Changing a minibinder against a Burkholderiales PIN domain protein

The target is a PIN domain-containing protein from Burkholderiales.

Target sequence: MTSPLLRPALCVLDTQVLLDWALFDDPRVRPWAEAIQRGSVRWIYCAAMQVEALRVVHYPALARRFDPQASADKLADCFARWGQCCATPPTQHCLVCADPDDQMFLDLALAQHAANLLSRDRAVLQLARRARPLGLHIGPPESASAPG

Starting binder sequence: ETKKEELYARMLRLIREWLEYVAENDASPSEMELMLYILLKIFSEDIAEFENDEDDDDDEDDD

Predicted starting complex, target first:
Amino acid sequence: MTSPLLRPALCVLDTQVLLDWALFDDPRVRPWAEAIQRGSVRWIYCAAMQVEALRVVHYPALARRFDPQASADKLADCFARWGQCCATPPTQHCLVCADPDDQMFLDLALAQHAANLLSRDRAVLQLARRARPLGLHIGPPESASAPG
Amino acid sequence: ETKKEELYARMLRLIREWLEYVAENDASPSEMELMLYILLKIFSEDIAEFENDEDDDDDEDDD
């Protein structure tokens, strides 16, 4: 694929994985977080993904664990410093998720030719086999080595 | 014992709040799964914290 010297491969994170990185500091995502921060892989997102993440900090259990404004600030900083915002992708008919709320992650990954979609969501993970011939690895962060 | 009872009470409260939110907001299956994942993360932290306290807790007096 693309070498780090020419241009980094792209990855998409679902909301669960982003929360693991930005709020929970989960060690399973740390190799990918470090790769994103050093530029070995480029994390891409679209506006709808940002909207979902900023809404989720208000869920009761999360709001009890973390102050919602502090969480929103951390997530906004994370998007601004480490993410690349892309235009809303067209719907990708070759991979249709059973849950339409998750379709945007697949659409962006396919439209931008991302190498990895990092996810723990069952509806997204069910597409992993079908994604492989399209050049897209779908799985949780620990299922693949983070680039260099 | 009292620390274990406090852990169970916290878990029950979080589960009740989750069910109430799901019912009040007509949450989609994807929203329910995301919320459940968040609950799992918090429970895992609480359980790990409880285990650490039990390892360090050889206190004689709780009166």
């Amino acid at each position: 694929m693309t070498s780090p010297l020419l241009r980094p491969a792209l990855c998409v994170l679902d909301t669960q994985v982003l929360l693991d990185w930005a709020l929970f500091d989960d060690p399973r995502v740390r190799p990918w977080a470090e790769a994103i921060q050093r530029g070995s892989v480029r994390w891409i997102y679209c506006a709808a993904m940002q909207v979902e993440a900023l809404r989720v900090v208000h869920y009761p259990a999360l709001a009890r664990r973390f102050d919602p404004q502090a969480s929103a600030d951390k997530l906004a900083d994370c998007f601004a410093r480490w993410g690349q915002c892309c235009a809303t992708p067209p719907t990708q008919h070759c991979l249709v998720c059973a849950d339409p709320d998750d379709q945007m992650f697949l659409d962006l990954a396919l439209a931008q030719h991302a190498a990895n979609l990092l996810s723990r969501d069952r509806a997204v993970l069910q597409l992993a086999r079908r994604a492989r011939p399209l050049g897209l690895h779908i799985g949780p962060p620990e299922s693949a080595s983070a680039p260099g | 014992e009292t620390k274990k009872e406090e852990l169970y009470a916290r878990m029950l409260r979080l589960i009740r709040e989750w069910l109430e939110y799901v019912a009040e907001n007509d949450a989609s299956p994807s929203e329910m799964e995301l919320m459940l994942y968040i609950l799992l993360k918090i429970f895992s932290e609480d359980i790990a914290e409880f285990e650490n306290d039990e390892d360090d807790d050889d206190d004689e007096d709780d009166d």

Every structure and every effect on binding described here is a computational prediction, not a measurement.

What does R13M/P29K/I42N do to the starting binder, our first template? Result: it is predicted to be very harmful. In the template, R13 on helix 1 sits near the like-charged target R64. On helix 2, P29 grazes target D99 and I42 rests against target F24, A61 and R65. The mutant has no reliable bound structure. Polar asparagine may suit that largely greasy patch poorly, though any of the changes could be responsible.

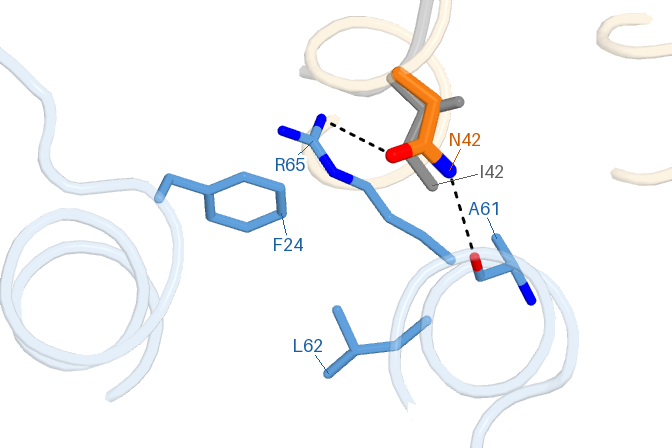
I42N beside target F24, A61, L62 and R65, with the old side chain gray, the new one orange and target residues blue. The close-ups each come from a single predicted structure, whose polar contacts are dashed; the text counts only contacts that most of the models share.

How does Y21L/E31W/I42Q fare? Result: affinity is expected to fall sharply, and the complex cannot be modelled with confidence. The mutant removes the helix 1 ring that lies against target Y59 and P60, puts bulky tryptophan near target R55 and Y59, and again makes position 42 polar.

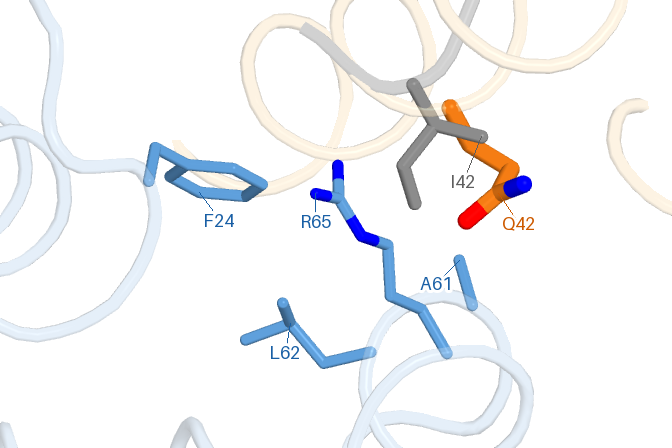
I42Q with target F24, A61, L62 and R65.

What about M35N/E45A/E49D, all on helix 2? Result: this mutant is predicted to be harmful. N35 still touches target Y59, but alanine gives up E45's contact with target F24 and its salt bridge to R65. Binder D49 and D46 pair with R65 instead, which apparently does not make up for the losses.

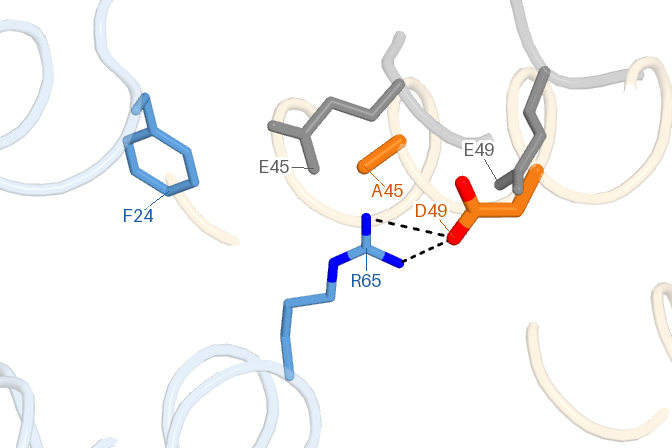
E45A/E49D with target F24 and R65.

What happens with Y21V/M35E? Result: a large loss of affinity is expected, with no dependable docked structure. Binder Y21 and M35 both lean on target Y59. Shrinking one and charging the other plausibly strips that ring of its nonpolar neighbours.

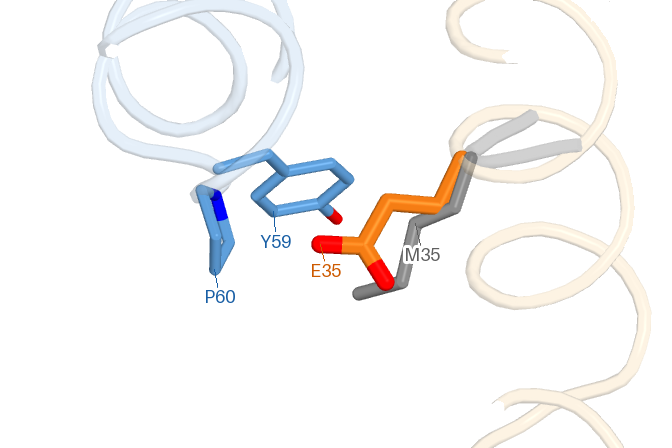
M35E with target Y59 and P60.

How does E33R/E45L compare? Result: it is predicted to be helpful, and becomes the template. Binder E33 sat near the like-charged target D121, whereas arginine forms salt bridges with target D99, D102 and D121. L45 keeps the contact with target F24 and lies along R65, whose charge is now met by binder D46. Turning repulsion into attraction is an appealing explanation, but leucine may contribute too.

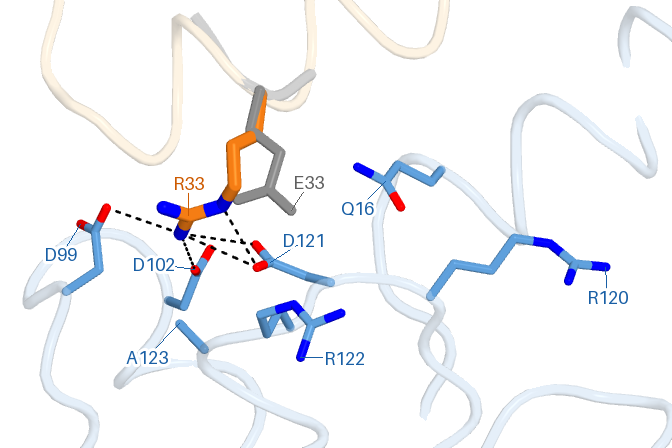
E33R among target residues including D99, D102 and D121.

What does L34V/I42A/D46S do to this template? Result: it is expected to reduce affinity greatly, and no trustworthy complex emerges. Binder L34 nestled against target T15, V56 and Y59, I42 against A61 and R65, and D46 paired with R65. Smaller side chains probably leave gaps, and serine cannot supply the charge.

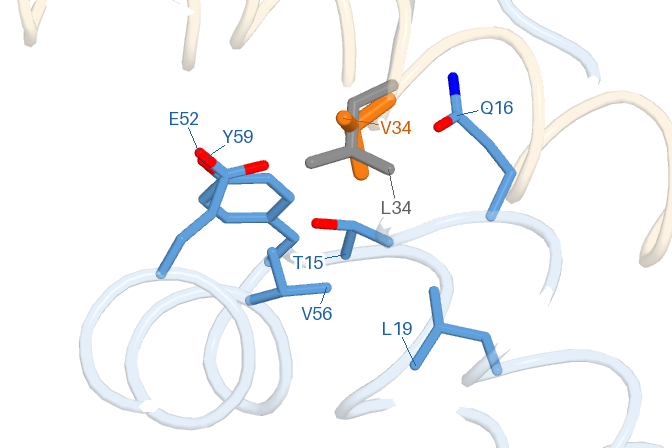
L34V with target residues including T15, V56 and Y59.

What comes of S30R/R33Q? Result: the pair is expected to enhance affinity, and is carried forward. Binder S30 hydrogen bonded to target D102. Arginine keeps the backbone hydrogen bond to target D99 and reaches much further, forming salt bridges with D14, E52, D102 and D121, hydrogen bonding to T15 and touching D101 and F105. Q33 only brushes target D121, and binder L34 loses contact with target V56 and Y59. The acidic pocket seems better served by an arginine at 30 than at 33.

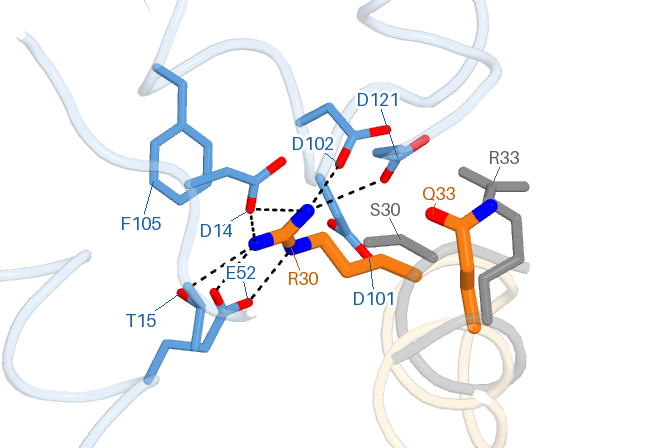
S30R/R33Q with target D14, T15, E52, D101, D102, F105 and D121.

Does I38V/E49D make a difference? Result: it is predicted to be harmless, with no clear gain, so the template stays. Valine keeps the contact with target L62 and trades L19 for Y59, while D49 pairs with target R65 just as E49 did. Each change shortens a side chain without altering its character.

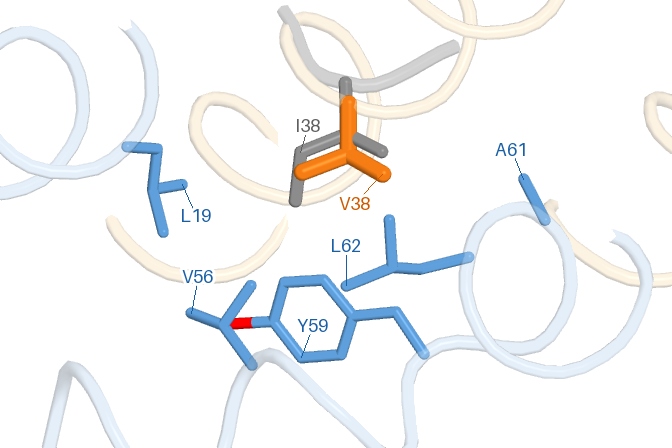
I38V with target residues including L19, Y59 and L62.

And R30K/E31S/I42S? Result: the prediction is that it is severely harmful. Lysine still pairs with target E52, D102 and D121 but misses D14, T15 and F105, perhaps because it lacks arginine's broad, flat tip. S31 loses the salt bridge to target R55, and S42 trades nonpolar contacts for hydrogen bonds to target R65. The blame cannot be divided among them.

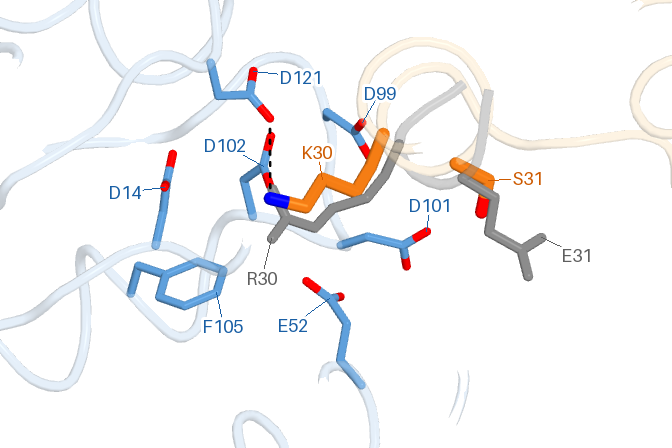
R30K/E31S with target residues including D14, E52, D102, F105 and D121.

What is the effect of L14I/K41L? Result: affinity is expected to drop. On helix 1, I14 keeps the contact with target A61 and adds R64. On helix 2, L41 still touches target F24 but cannot make lysine's salt bridges to D20 and D26. That is the likelier cost, even though the lysine also sat near the positive target R28.

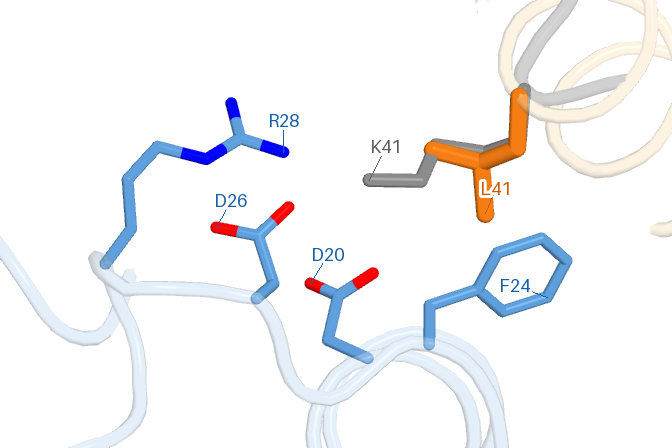
K41L with target D20, F24, D26 and R28.

How does L34Y/K41W do? Result: it is predicted to be highly harmful, leaving the binder's placement uncertain. Tyrosine may crowd the space that L34 fills beside target T15 and E52, and tryptophan removes the charge facing target D20 and D26.

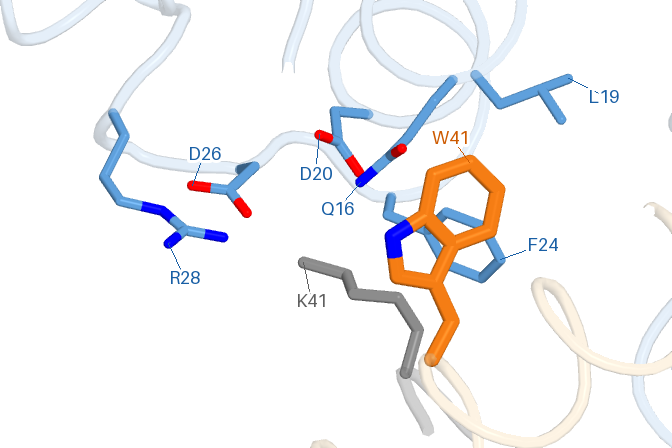
K41W with target residues including D20, F24 and D26.

What about R13K/R30L/D46E? Result: expected affinity falls steeply, and no convincing complex is found. The changes at binder positions 13 and 46 preserve charge at the edge of the interface, near target R64 and R65. That makes R30L the main suspect, since leucine offers the acidic pocket no charge.

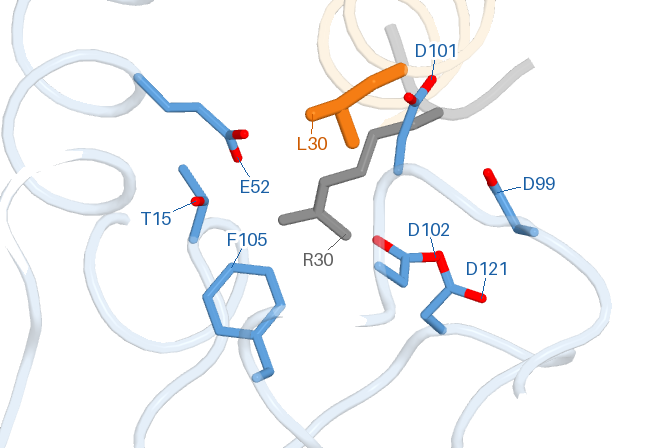
R30L with target residues including E52, D102 and D121.

Where does L34V/L39K lead? Result: this mutant is predicted to be very harmful. V34 touches target V56 and Y59 in place of T15 and E52. Binder L39 only skimmed target A61, while lysine presses against it and brings a positive charge near R64. Binder L14 also loses its contact with A61. Poorer filling and charge repulsion may both play a part.

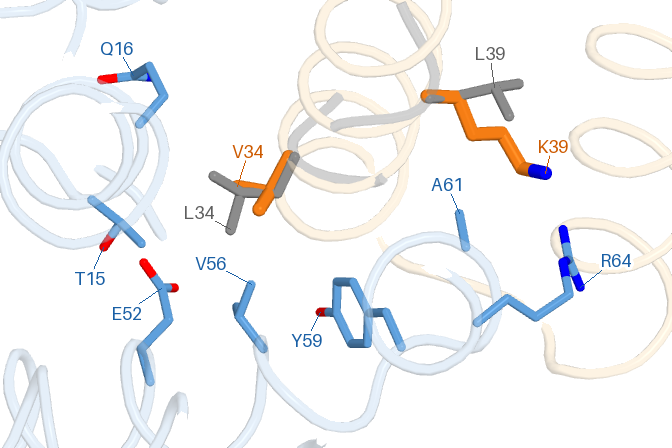
L34V/L39K with target residues including T15, E52, Y59, A61 and R64.

What does W18S/Q33R/I38V bring? Result: it is expected to enhance affinity, and takes over as the template. The restored R33 forms salt bridges with target D102 and D121, this time alongside binder R30. On helix 1, W18 had no lasting target contact and serine only grazes P60. V38 stays against target L62, and binder E31 and L34 regain their packing with target Y59. I38V was part of a neutral mutant earlier, so the added arginine is the likeliest cause, though it is not tested alone.

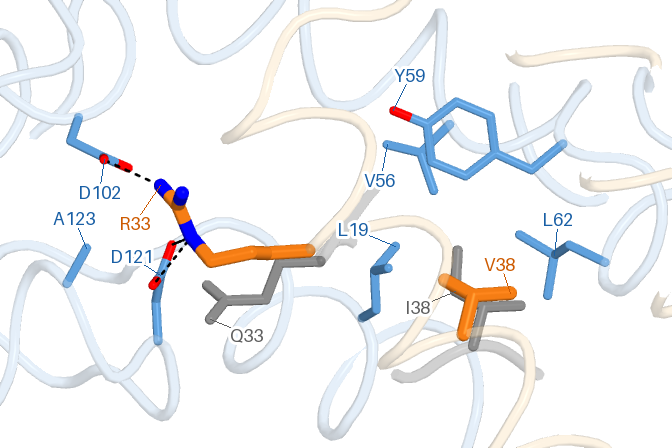
Q33R/I38V with target residues including L62, D102 and D121.

How does L14E/R30L fare? Result: a major reduction in affinity is predicted. Binder L14 lay against target A61 and R64, which glutamate hardly reaches. L30 touches only target D101, and all of arginine's salt bridges are gone. This agrees with the earlier mutant containing R30L, although here too a companion change may add to the damage.

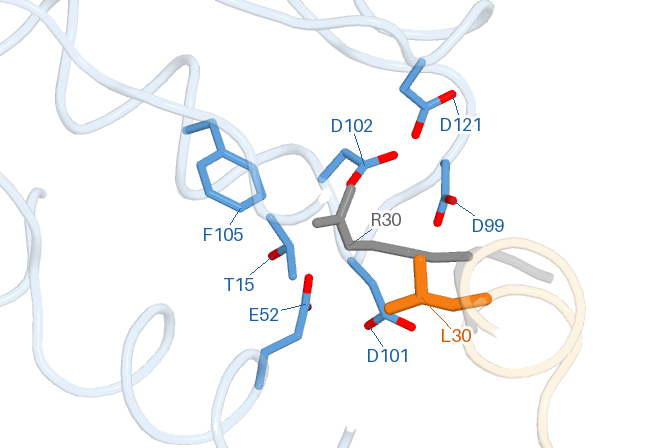
R30L with target residues including E52, D101, D102 and D121.

What happens with E31I/L45D? Result: it is predicted to be harmful. I31 still touches target Y59 but loses glutamate's hydrogen bond to it and the salt bridge to R55. D45 makes little contact with target R65, and binder D46 and E49 lose their salt bridges to that residue. An extra acid near an arginine evidently does not guarantee a pairing.

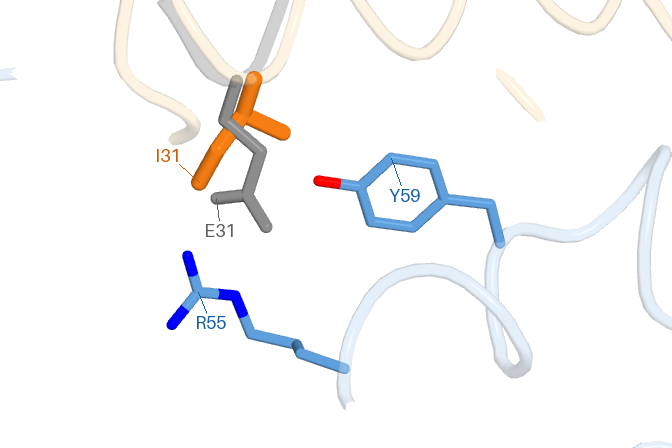
E31I with target R55 and Y59.

The best design overall is the template produced by W18S/Q33R/I38V. It differs from the start by W18S/S30R/E33R/I38V/E45L, has a confidently modelled interface and is predicted to bind far better.

Final binder sequence: ETKKEELYARMLRLIRESLEYVAENDASPREMRLMLYVLLKIFSLDIAEFENDEDDDDDEDDD

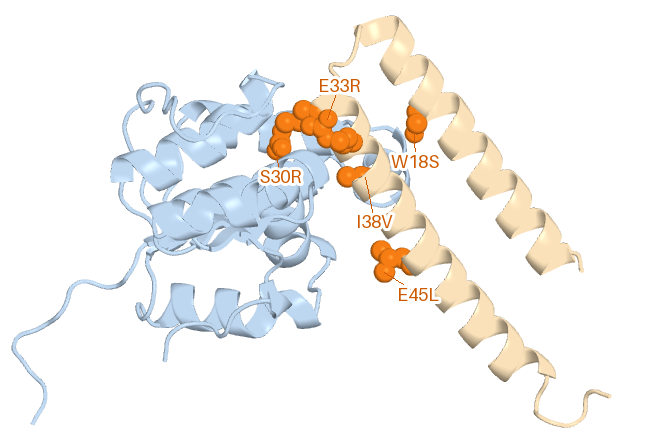
The final complex, with the target pale blue, the binder pale orange and side chains that differ from the start as orange spheres.

So what does this target want from a binder? Since every mutant combines changes, the lessons for single positions are inferences. Above all, the predictions favor positive charge facing the acidic pocket of target D14, E52, D102 and D121, with arginine at binder position 30 and another at 33. They also favor lysine at 41 for target D20 and D26, glutamate at 31 for R55 and Y59, and acids at 46 and 49 for R65.

Between these charges, the predictions favor medium-sized nonpolar side chains: leucine at 34, valine or isoleucine at 38, isoleucine at 42, and leucine at 14 and 45. Binder Y21 and M35 flank target Y59. Binder E17 pairs with target R64, and Y37 hydrogen bonds to target D20, but neither is varied here.

The changes to avoid are those seen in mutants predicted to bind worse: replacing R30, even with lysine, removing the charge at 31 or 41, putting a small or polar residue at 42, making 34 smaller or bulkier, stripping the packing around target Y59, and adding a positive charge at 39 beside target R64.